# Editing a minibinder against a rhodanese domain

The target is a rhodanese domain-containing protein from the flatworm Macrostomum lignano, and the sequence used here may be just one domain of it.

Target sequence: MAKPVSYDEVVKMLKTNSGCLLDVRTQEELDTHGRYPKYIHVPHSEVAEAMQLPDSKFKARYHGDKPKAGDQIITSCMAGKRAGMAADALAKLNFTNVGVYSGSFSDWKSQQADPAKAYKD

Starting binder, 92 residues: MGYQERVFKALGLSEEEQADIKRLFDQPLGADAKKVFDEAARIVRKIARNNPLSRRQRFALLEFITDGLIDLLGSPKLVEGARRRRERILFR

This is the structural model for those sequences.
Amino acid sequence: MAKPVSYDEVVKMLKTNSGCLLDVRTQEELDTHGRYPKYIHVPHSEVAEAMQLPDSKFKARYHGDKPKAGDQIITSCMAGKRAGMAADALAKLNFTNVGVYSGSFSDWKSQQADPAKAYKD
Amino acid sequence: MGYQERVFKALGLSEEEQADIKRLFDQPLGADAKKVFDEAARIVRKIARNNPLSRRQRFALLEFITDGLIDLLGSPKLVEGARRRRERILFR
Repeated sequence: MAKPVSYDEVVKMLKTNSGCLLDVRTQEELDTHGRYPKYIHVPHSEVAEAMQLPDSKFKARYHGDKPKAGDQIITSCMAGKRAGMAADALAKLNFTNVGVYSGSFSDWKSQQADPAKAYKD
Repeated sequence: MGYQERVFKALGLSEEEQADIKRLFDQPLGADAKKVFDEAARIVRKIARNNPLSRRQRFALLEFITDGLIDLLGSPKLVEGARRRRERILFR
């Protein structure tokens, strides 16, 4: 349904400041596994409600500007499942430019690690 | 190529093994954690038995499965508590 996007596409969006990376993990996951350089955090269970809030209430709760229906949004979670569900919820709310970072934070952290990262003795 | 496909290729998983992992992760949110962990252990044991995985590949499989289970179950603490079982299978 929503278009899958790659690590390189996420990097491009972040570098050009051209869209919103919507991280739908739990707060515990952010605290435990790390964060993107720039993102809006809306836990998966809150996405549908959050995107229907008035702009000022969204900003107060989530500390970023609510995306407009035509804005580029890339959803992300730990491994892609919740990100896909979040993208489906956004489509139902008439957001028209939604991609899913299918590898999500699992892929992101693997790409930040040195390609030679290994379990050394 | 997407991340999951890269992992499957890097580990040399058969089509059956790939399907097992996909089926495990396709369960609805709120799936029974004990059943999920039992199935994950079964899959990891099968993969380890069928594939001569390097140490690097064994850690990659462990991390990949763990991350997918976190996504499915929504609780890093719960999934981390079950990680040792898969570790013992992979690093006996």

The site centers on the target's Cys77–Gly80 loop, which leads into a helix bearing Lys81, Arg82 and Met85. Flanking it are a helical patch with Glu28, Glu29, Thr32 and His33, and a stretch running from Gly103 to Gln111.

Every structure and binding outcome here is computed, and none is measured. Each mutant is made from the best design so far and compared with it. Edited positions always belong to the binder.

## 1. D71I + P76G

Asp71, in binder helix 4, hydrogen-bonds to the target's backbone from Met78 to Lys81 and forms a salt bridge with Arg82. Pro76, in helix 5, rests against the target's Glu28 and Glu29. Would D71I + P76G be expected to raise or lower binding?

Lower it sharply, most likely, and no reliable complex emerges. Isoleucine cannot accept hydrogen bonds and glycine tends to loosen a helix, so either edit could be responsible.

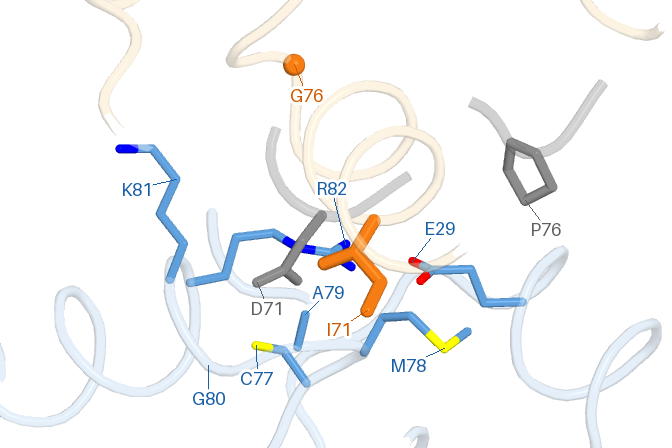
D71I + P76G near the target's Glu29 and Cys77–Arg82, with old side chains gray, new ones orange and target residues blue. These views use one predicted model apiece and draw its polar contacts as dashes; the text goes by what most predictions agree on, which may be fewer bonds.

## 2. T66S

Thr66, in helix 4, has no lasting contact with the target. What is the predicted consequence of T66S?

Enhanced binding, so the edit is carried forward. Ser66 makes no steady contact either, although the binder's Pro76 now also touches the target's Thr32. Losing a methyl group may let the helices settle differently, but the contacts give no direct explanation.

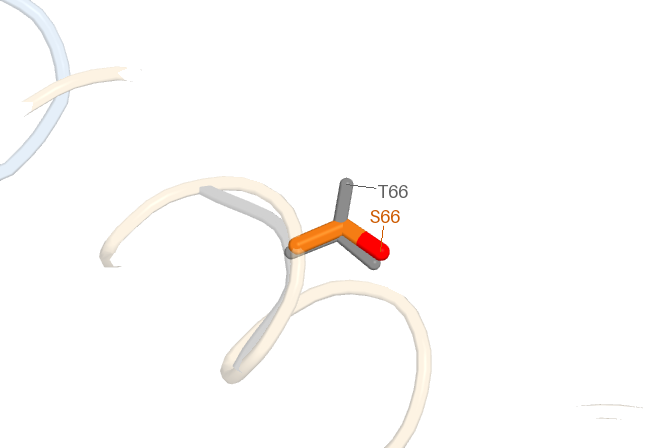
T66S, with no target residue close enough to draw.

## 3. R6N + Q27G

Arg6, in helix 1, forms a salt bridge with the target's Asp107, while the loop residue Gln27 has a backbone hydrogen bond with the target's Lys81. Should R6N + Q27G be avoided?

Yes, predicted binding drops steeply, with no dependable placement on the target. Asparagine lacks arginine's charge and reach, and glycine may make the loop too mobile. Their effects cannot be separated.

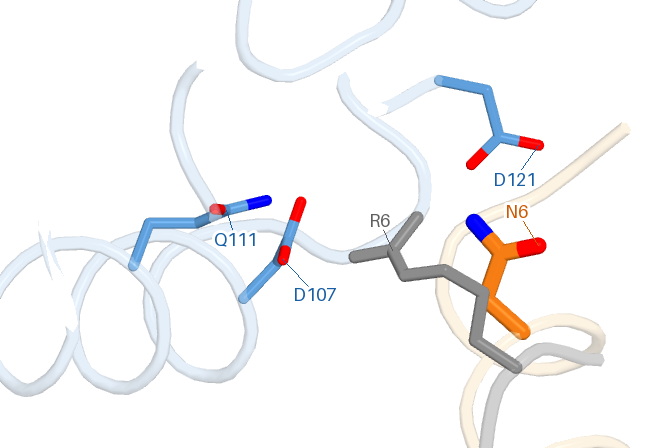
R6N beside the target's Asp107, Gln111 and Asp121.

## 4. D71S + K77Q

Asp71 holds the target's Met78–Arg82 segment, and Lys77, in helix 5, has a backbone hydrogen bond with the target's Glu28. Is D71S + K77Q likely to strengthen or weaken binding?

Weaken it greatly, the prediction says, leaving the binder's position uncertain. Serine is polar but probably too short and too neutral to replace a carboxylate. K77Q also removes a positive charge near an acidic patch and may contribute.

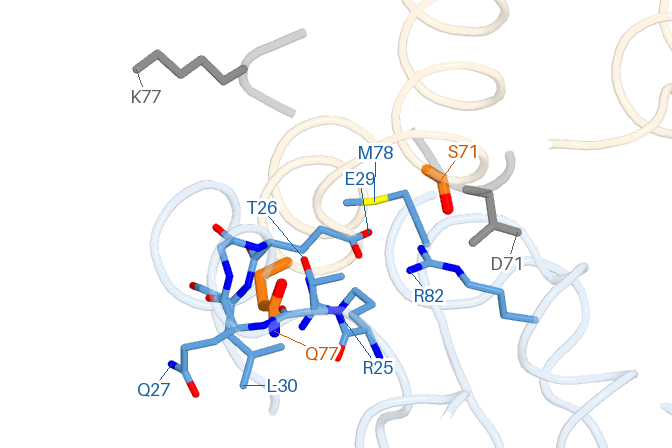
D71S + K77Q with the target's Arg25–Leu30, Met78 and Arg82.

## 5. Y3T + Q27K

Tyr3, in helix 1, lies across the target's Gly103, Ser106, Asp107 and Ser110, and Gln27 bonds through the backbone with the target's Lys81. What does Y3T + Q27K mean for binding?

A large predicted reduction, without a trustworthy complex. Threonine covers much less surface than a ring, and the new lysine brings positive charge toward the target's Lys81. Either could matter.

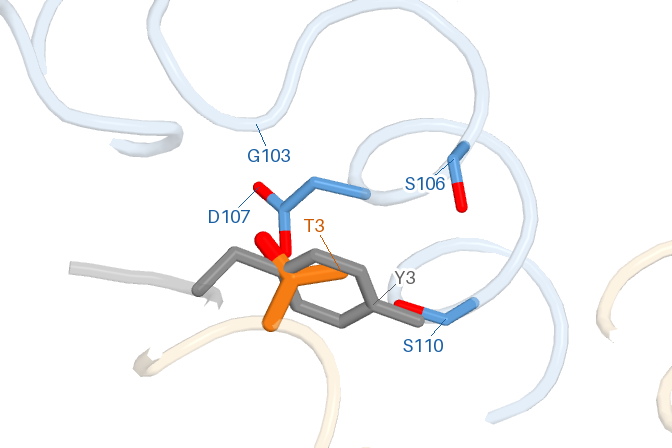
Y3T against the target's Gly103, Ser106, Asp107 and Ser110.

## 6. R56Q

Arg56, in helix 4, does not consistently touch the target. Should R56Q be avoided?

Not necessarily; it is computed to be about neutral, and is not kept. Gln56 is equally uninvolved, which suggests the charge here matters little.

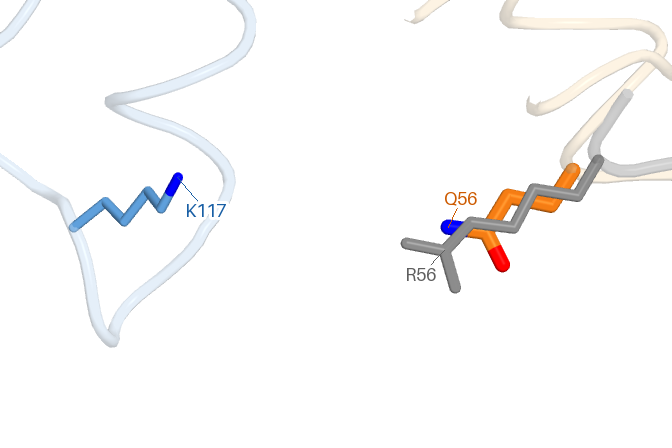
R56Q near the target's Lys117.

## 7. M1K + D71L

Met1, at the binder's tip, has no stable target contact, whereas Asp71 bonds to the target's Met78–Arg82 segment. Would M1K + D71L be expected to raise or lower binding?

Lower it a great deal, most likely, and the binder finds no convincing position. Leucine resembles aspartate in shape but has neither its charge nor its hydrogen bonding. That makes D71L the likelier cause, though it is not tested alone.

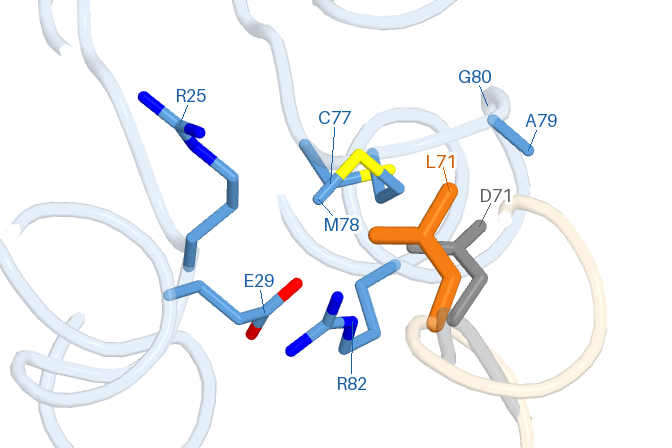
D71L with the target's Glu29, Cys77–Gly80 and Arg82.

## 8. Y3I + D26E

Tyr3 covers the target's Gly103, Ser106, Asp107 and Ser110, while Asp26, in helix 2, only grazes the target's Lys81. How does Y3I + D26E affect predicted binding?

It reduces it. Ile3 keeps Ser106 and Asp107, adding a backbone hydrogen bond with the latter, but loses Gly103 and Ser110. Glu26 still just brushes Lys81. Elsewhere, the binder's Arg6 gains a hydrogen bond to Ser110, Phe25 loses its backbone bond with Lys81, and Pro76 leaves Thr32. A branched side chain may cover this patch less well than a flat ring.

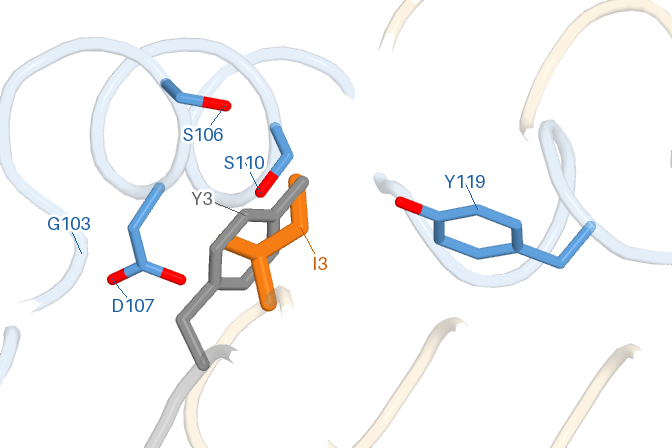
Y3I with the target's Gly103, Ser106, Asp107, Ser110 and Tyr119.

## 9. E63D + D67V

In helix 4, Glu63 lightly touches the target's Lys109. Asp67 sits against the target's Met78, hydrogen-bonds to Ser106 and forms a salt bridge with Lys109. Should E63D + D67V be avoided?

Yes, modelled binding falls a long way. Val67 still touches Met78 and Ser106 but makes neither polar bond, and Asp63 has no steady contact. The binder's Tyr3 slips off Gly103, while Gly74 gains a backbone bond with the target's Thr26. Leaving Lys109 without either acidic partner is a plausible cause.

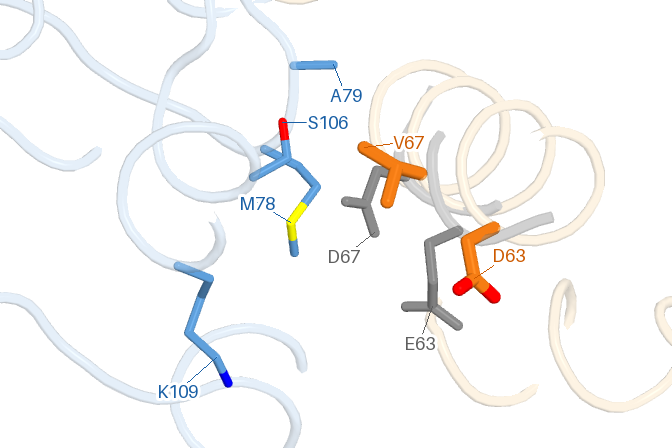
E63D + D67V near the target's Met78, Ala79, Ser106 and Lys109.

## 10. I70W + D71V

Ile70, in helix 4, nestles against the target's Glu29, His33 and Met78, next to Asp71 and its bonds with Met78–Arg82. Would I70W + D71V likely help or hinder binding?

Hinder it severely, by prediction, with no credible bound arrangement. Tryptophan may be too bulky for the space, and valine offers nothing to the loop's backbone amides.

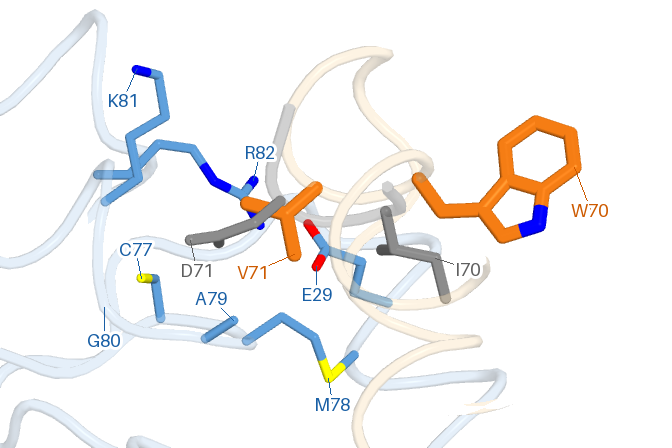
I70W + D71V by the target's Glu29 and Cys77–Arg82.

## 11. D67Q

Asp67 touches the target's Met78 and bonds with Ser106 and Lys109. What follows from D67Q alone?

Greatly reduced predicted binding, and no well-defined complex. This single edit shows that the position matters in its own right. Glutamine can hydrogen-bond but is longer and uncharged, so the site appears to prefer a short acid.

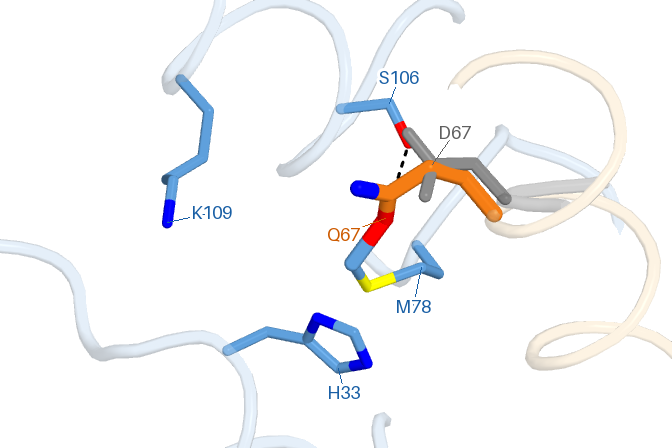
D67Q with the target's His33, Met78, Ser106 and Lys109.

## 12. Y3F + K22R

Tyr3 spans the target's Gly103, Ser106, Asp107 and Ser110, while Lys22, in helix 2, has no regular target contact. Should Y3F + K22R be avoided?

No, it boosts predicted binding, and both edits are carried forward. Phe3 touches the same residues as tyrosine, and Arg22 stays out of the interface. The hydroxyl seems dispensable, but the unchanged contacts do not explain the gain or show which edit supplies it.

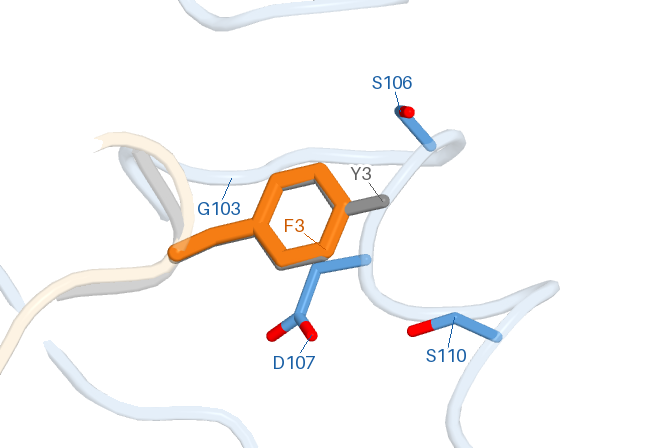
Y3F against the target's Gly103, Ser106, Asp107 and Ser110.

## 13. D26Y + D71L

Asp26 skims the target's Lys81, and Asp71 engages the backbone from Met78 to Arg82 as well as Arg82's charge. Would D26Y + D71L be expected to raise or lower binding?

Lower it drastically, most likely, again without a reliable placement. Leucine at 71 has now fared this way with different companion edits, which points toward the lost carboxylate.

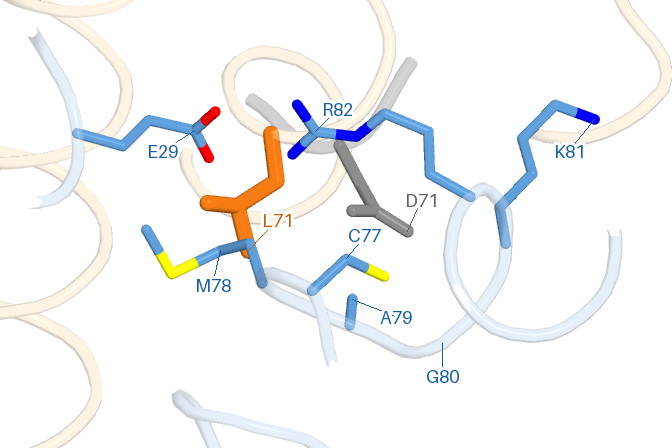
D71L among the target's Glu29 and Cys77–Arg82.

## 14. K9R

Lys9, in helix 1, makes no persistent target contact. What is the computed consequence of K9R?

Essentially unaltered binding, so Lys9 stays. Arg9 keeps the charge and also stays clear of the target. The binder's Asp71 now lies near the target's similarly charged Glu29, at no evident cost.

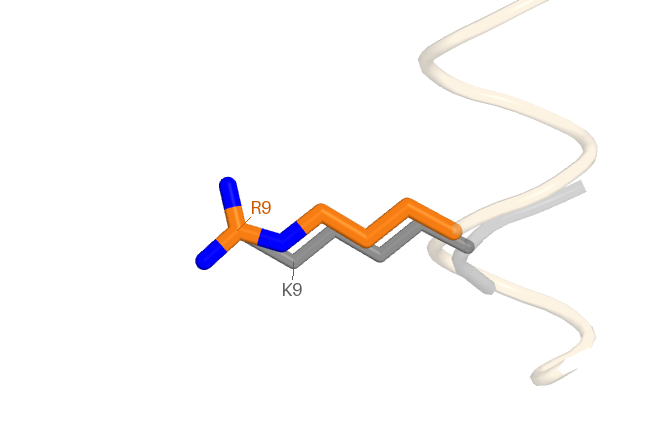
K9R, with no target residue in drawing range.

## 15. V7I + D67F

Val7, in helix 1, has no steady target contact, while Asp67 meets the target's Met78, Ser106 and Lys109. Should V7I + D67F be avoided?

Yes, binding is predicted to drop heavily. Ile7 makes no contact, and the binder's Phe3 loses Gly103. Phe67 rests on Met78 and Ser106 without the hydrogen bond or salt bridge. As with valine, nonpolar contact seems a poor substitute for the acid.

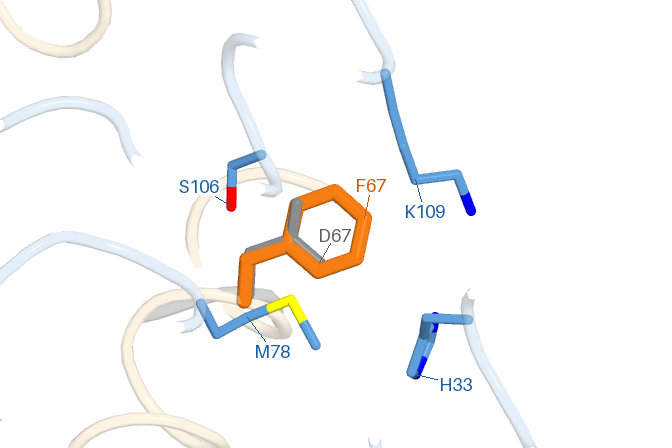
D67F with the target's His33, Met78, Ser106 and Lys109.

## 16. D71E + L72F

Asp71 bonds to the target's Met78–Arg82 segment, and its neighbor Leu72 leans on the target's Lys81. Is D71E + L72F likely to raise or lower binding?

Lower it substantially, as modelled, and no convincing complex forms. Glutamate keeps the charge, but its extra carbon may misplace the carboxylate. The larger Phe72 could also crowd Lys81, so the need for aspartate's exact length remains an inference.

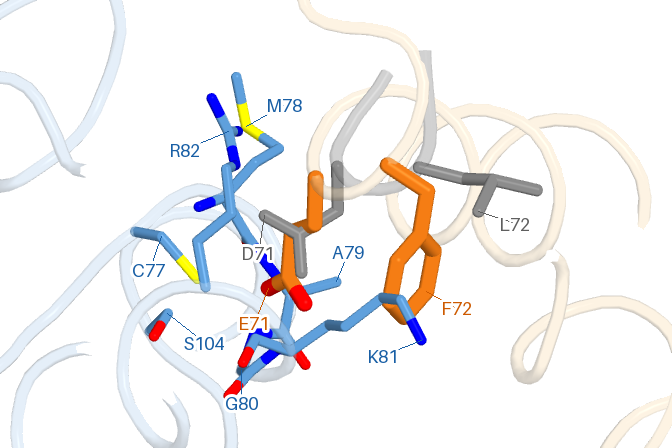
D71E + L72F near the target's Cys77–Arg82 and Ser104.

## 17. N50Q

Asn50, in helix 3, is not in steady contact with the target. What does N50Q do to binding?

It leaves predicted binding about the same, and is not retained. Gln50 is a similar amide and likewise sits outside the interface.

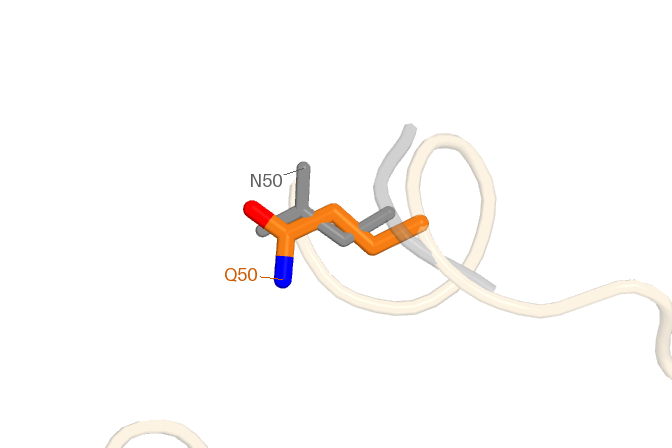
N50Q, with no target residue near enough to show.

## 18. R58K + L73F

Arg58 and Leu73, both in helix 4, have no lasting target contacts. Should R58K + L73F be avoided?

No, predicted binding improves, and both edits are carried forward. Neither new residue steadily touches the target, but the binder's Gly74 gains a backbone hydrogen bond with Thr26, and Ser75 hydrogen-bonds to Glu28. Meanwhile, the binder's Phe25 loses its backbone bond with Lys81, and Ile70 leaves His33. Phe73 may reposition the adjoining loop, although neither edit can be credited alone.

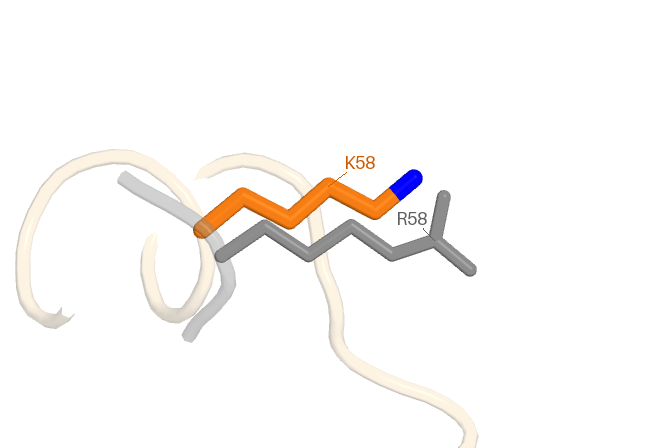
R58K, with no target residue close enough to appear.

## 19. F3L + P76I

Phe3 covers the target's Gly103, Ser106, Asp107 and Ser110, and Pro76 fits against the target's Glu28, Glu29, Thr32 and His33. Would F3L + P76I be expected to raise or lower binding?

Lower it considerably, most likely, and the binder shifts on the target. Leu3 keeps only Ser106 and Asp107, and Ile76 loses His33. The hydrogen bonds from the binder's Gly74, Ser75 and Lys77 to Thr26 and Glu28 disappear. Leucine appears to cover too little, as isoleucine did at position 3, and proline may have held the neighboring backbone in shape.

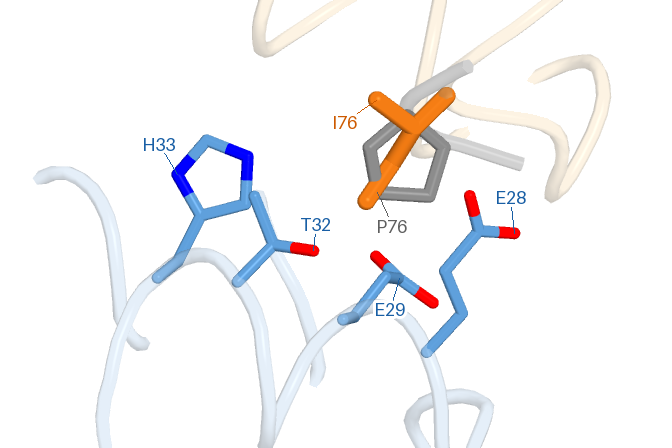
P76I beside the target's Glu28, Glu29, Thr32 and His33.

## The best design

The best design overall is mutant 18, which carries Y3F + K22R + R58K + T66S + L73F. It is predicted to bind far better than the starting design, with a confidently modelled interface.

Final sequence: MGFQERVFKALGLSEEEQADIRRLFDQPLGADAKKVFDEAARIVRKIARNNPLSRRQKFALLEFISDGLIDLFGSPKLVEGARRRRERILFR

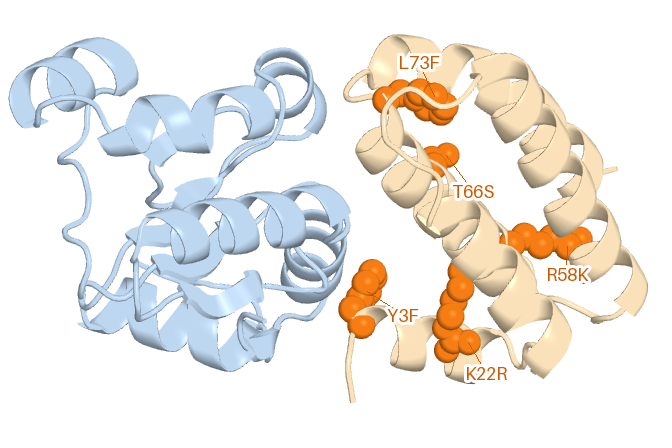
The whole final complex, with the target pale blue, the binder pale orange and side chains that differ from the start as orange spheres.

## What does this target want from a binder?

The predictions favor two aspartates on helix 4. Asp71 meets the backbone of the target's Met78–Arg82 segment and pairs with Arg82, while Asp67 bonds with Ser106 and Lys109. Every mutant replacing either is predicted to bind far worse, though only position 67 is tested alone.

Around this pair, they favor an aromatic ring at binder position 3, over the target's Gly103–Ser110 patch, and proline at 76, against the Glu28–His33 helix. The best design also keeps Arg6 paired with the target's Asp107, Ile70 on Met78, and Leu29 and Leu72 on Lys81. Hydrogen bonds from the binder's Asp26 and Gln27 to Lys81, and from the Gly74–Lys77 stretch to Thr26 and Glu28, secure the edges.

The predictions argue against neutral or longer replacements for the aspartates, non-aromatic side chains at 3 and, more tentatively, replacing Pro76 or Gln27. The computed gains come from modest edits that preserve the central contacts, mostly at positions that do not themselves touch the target.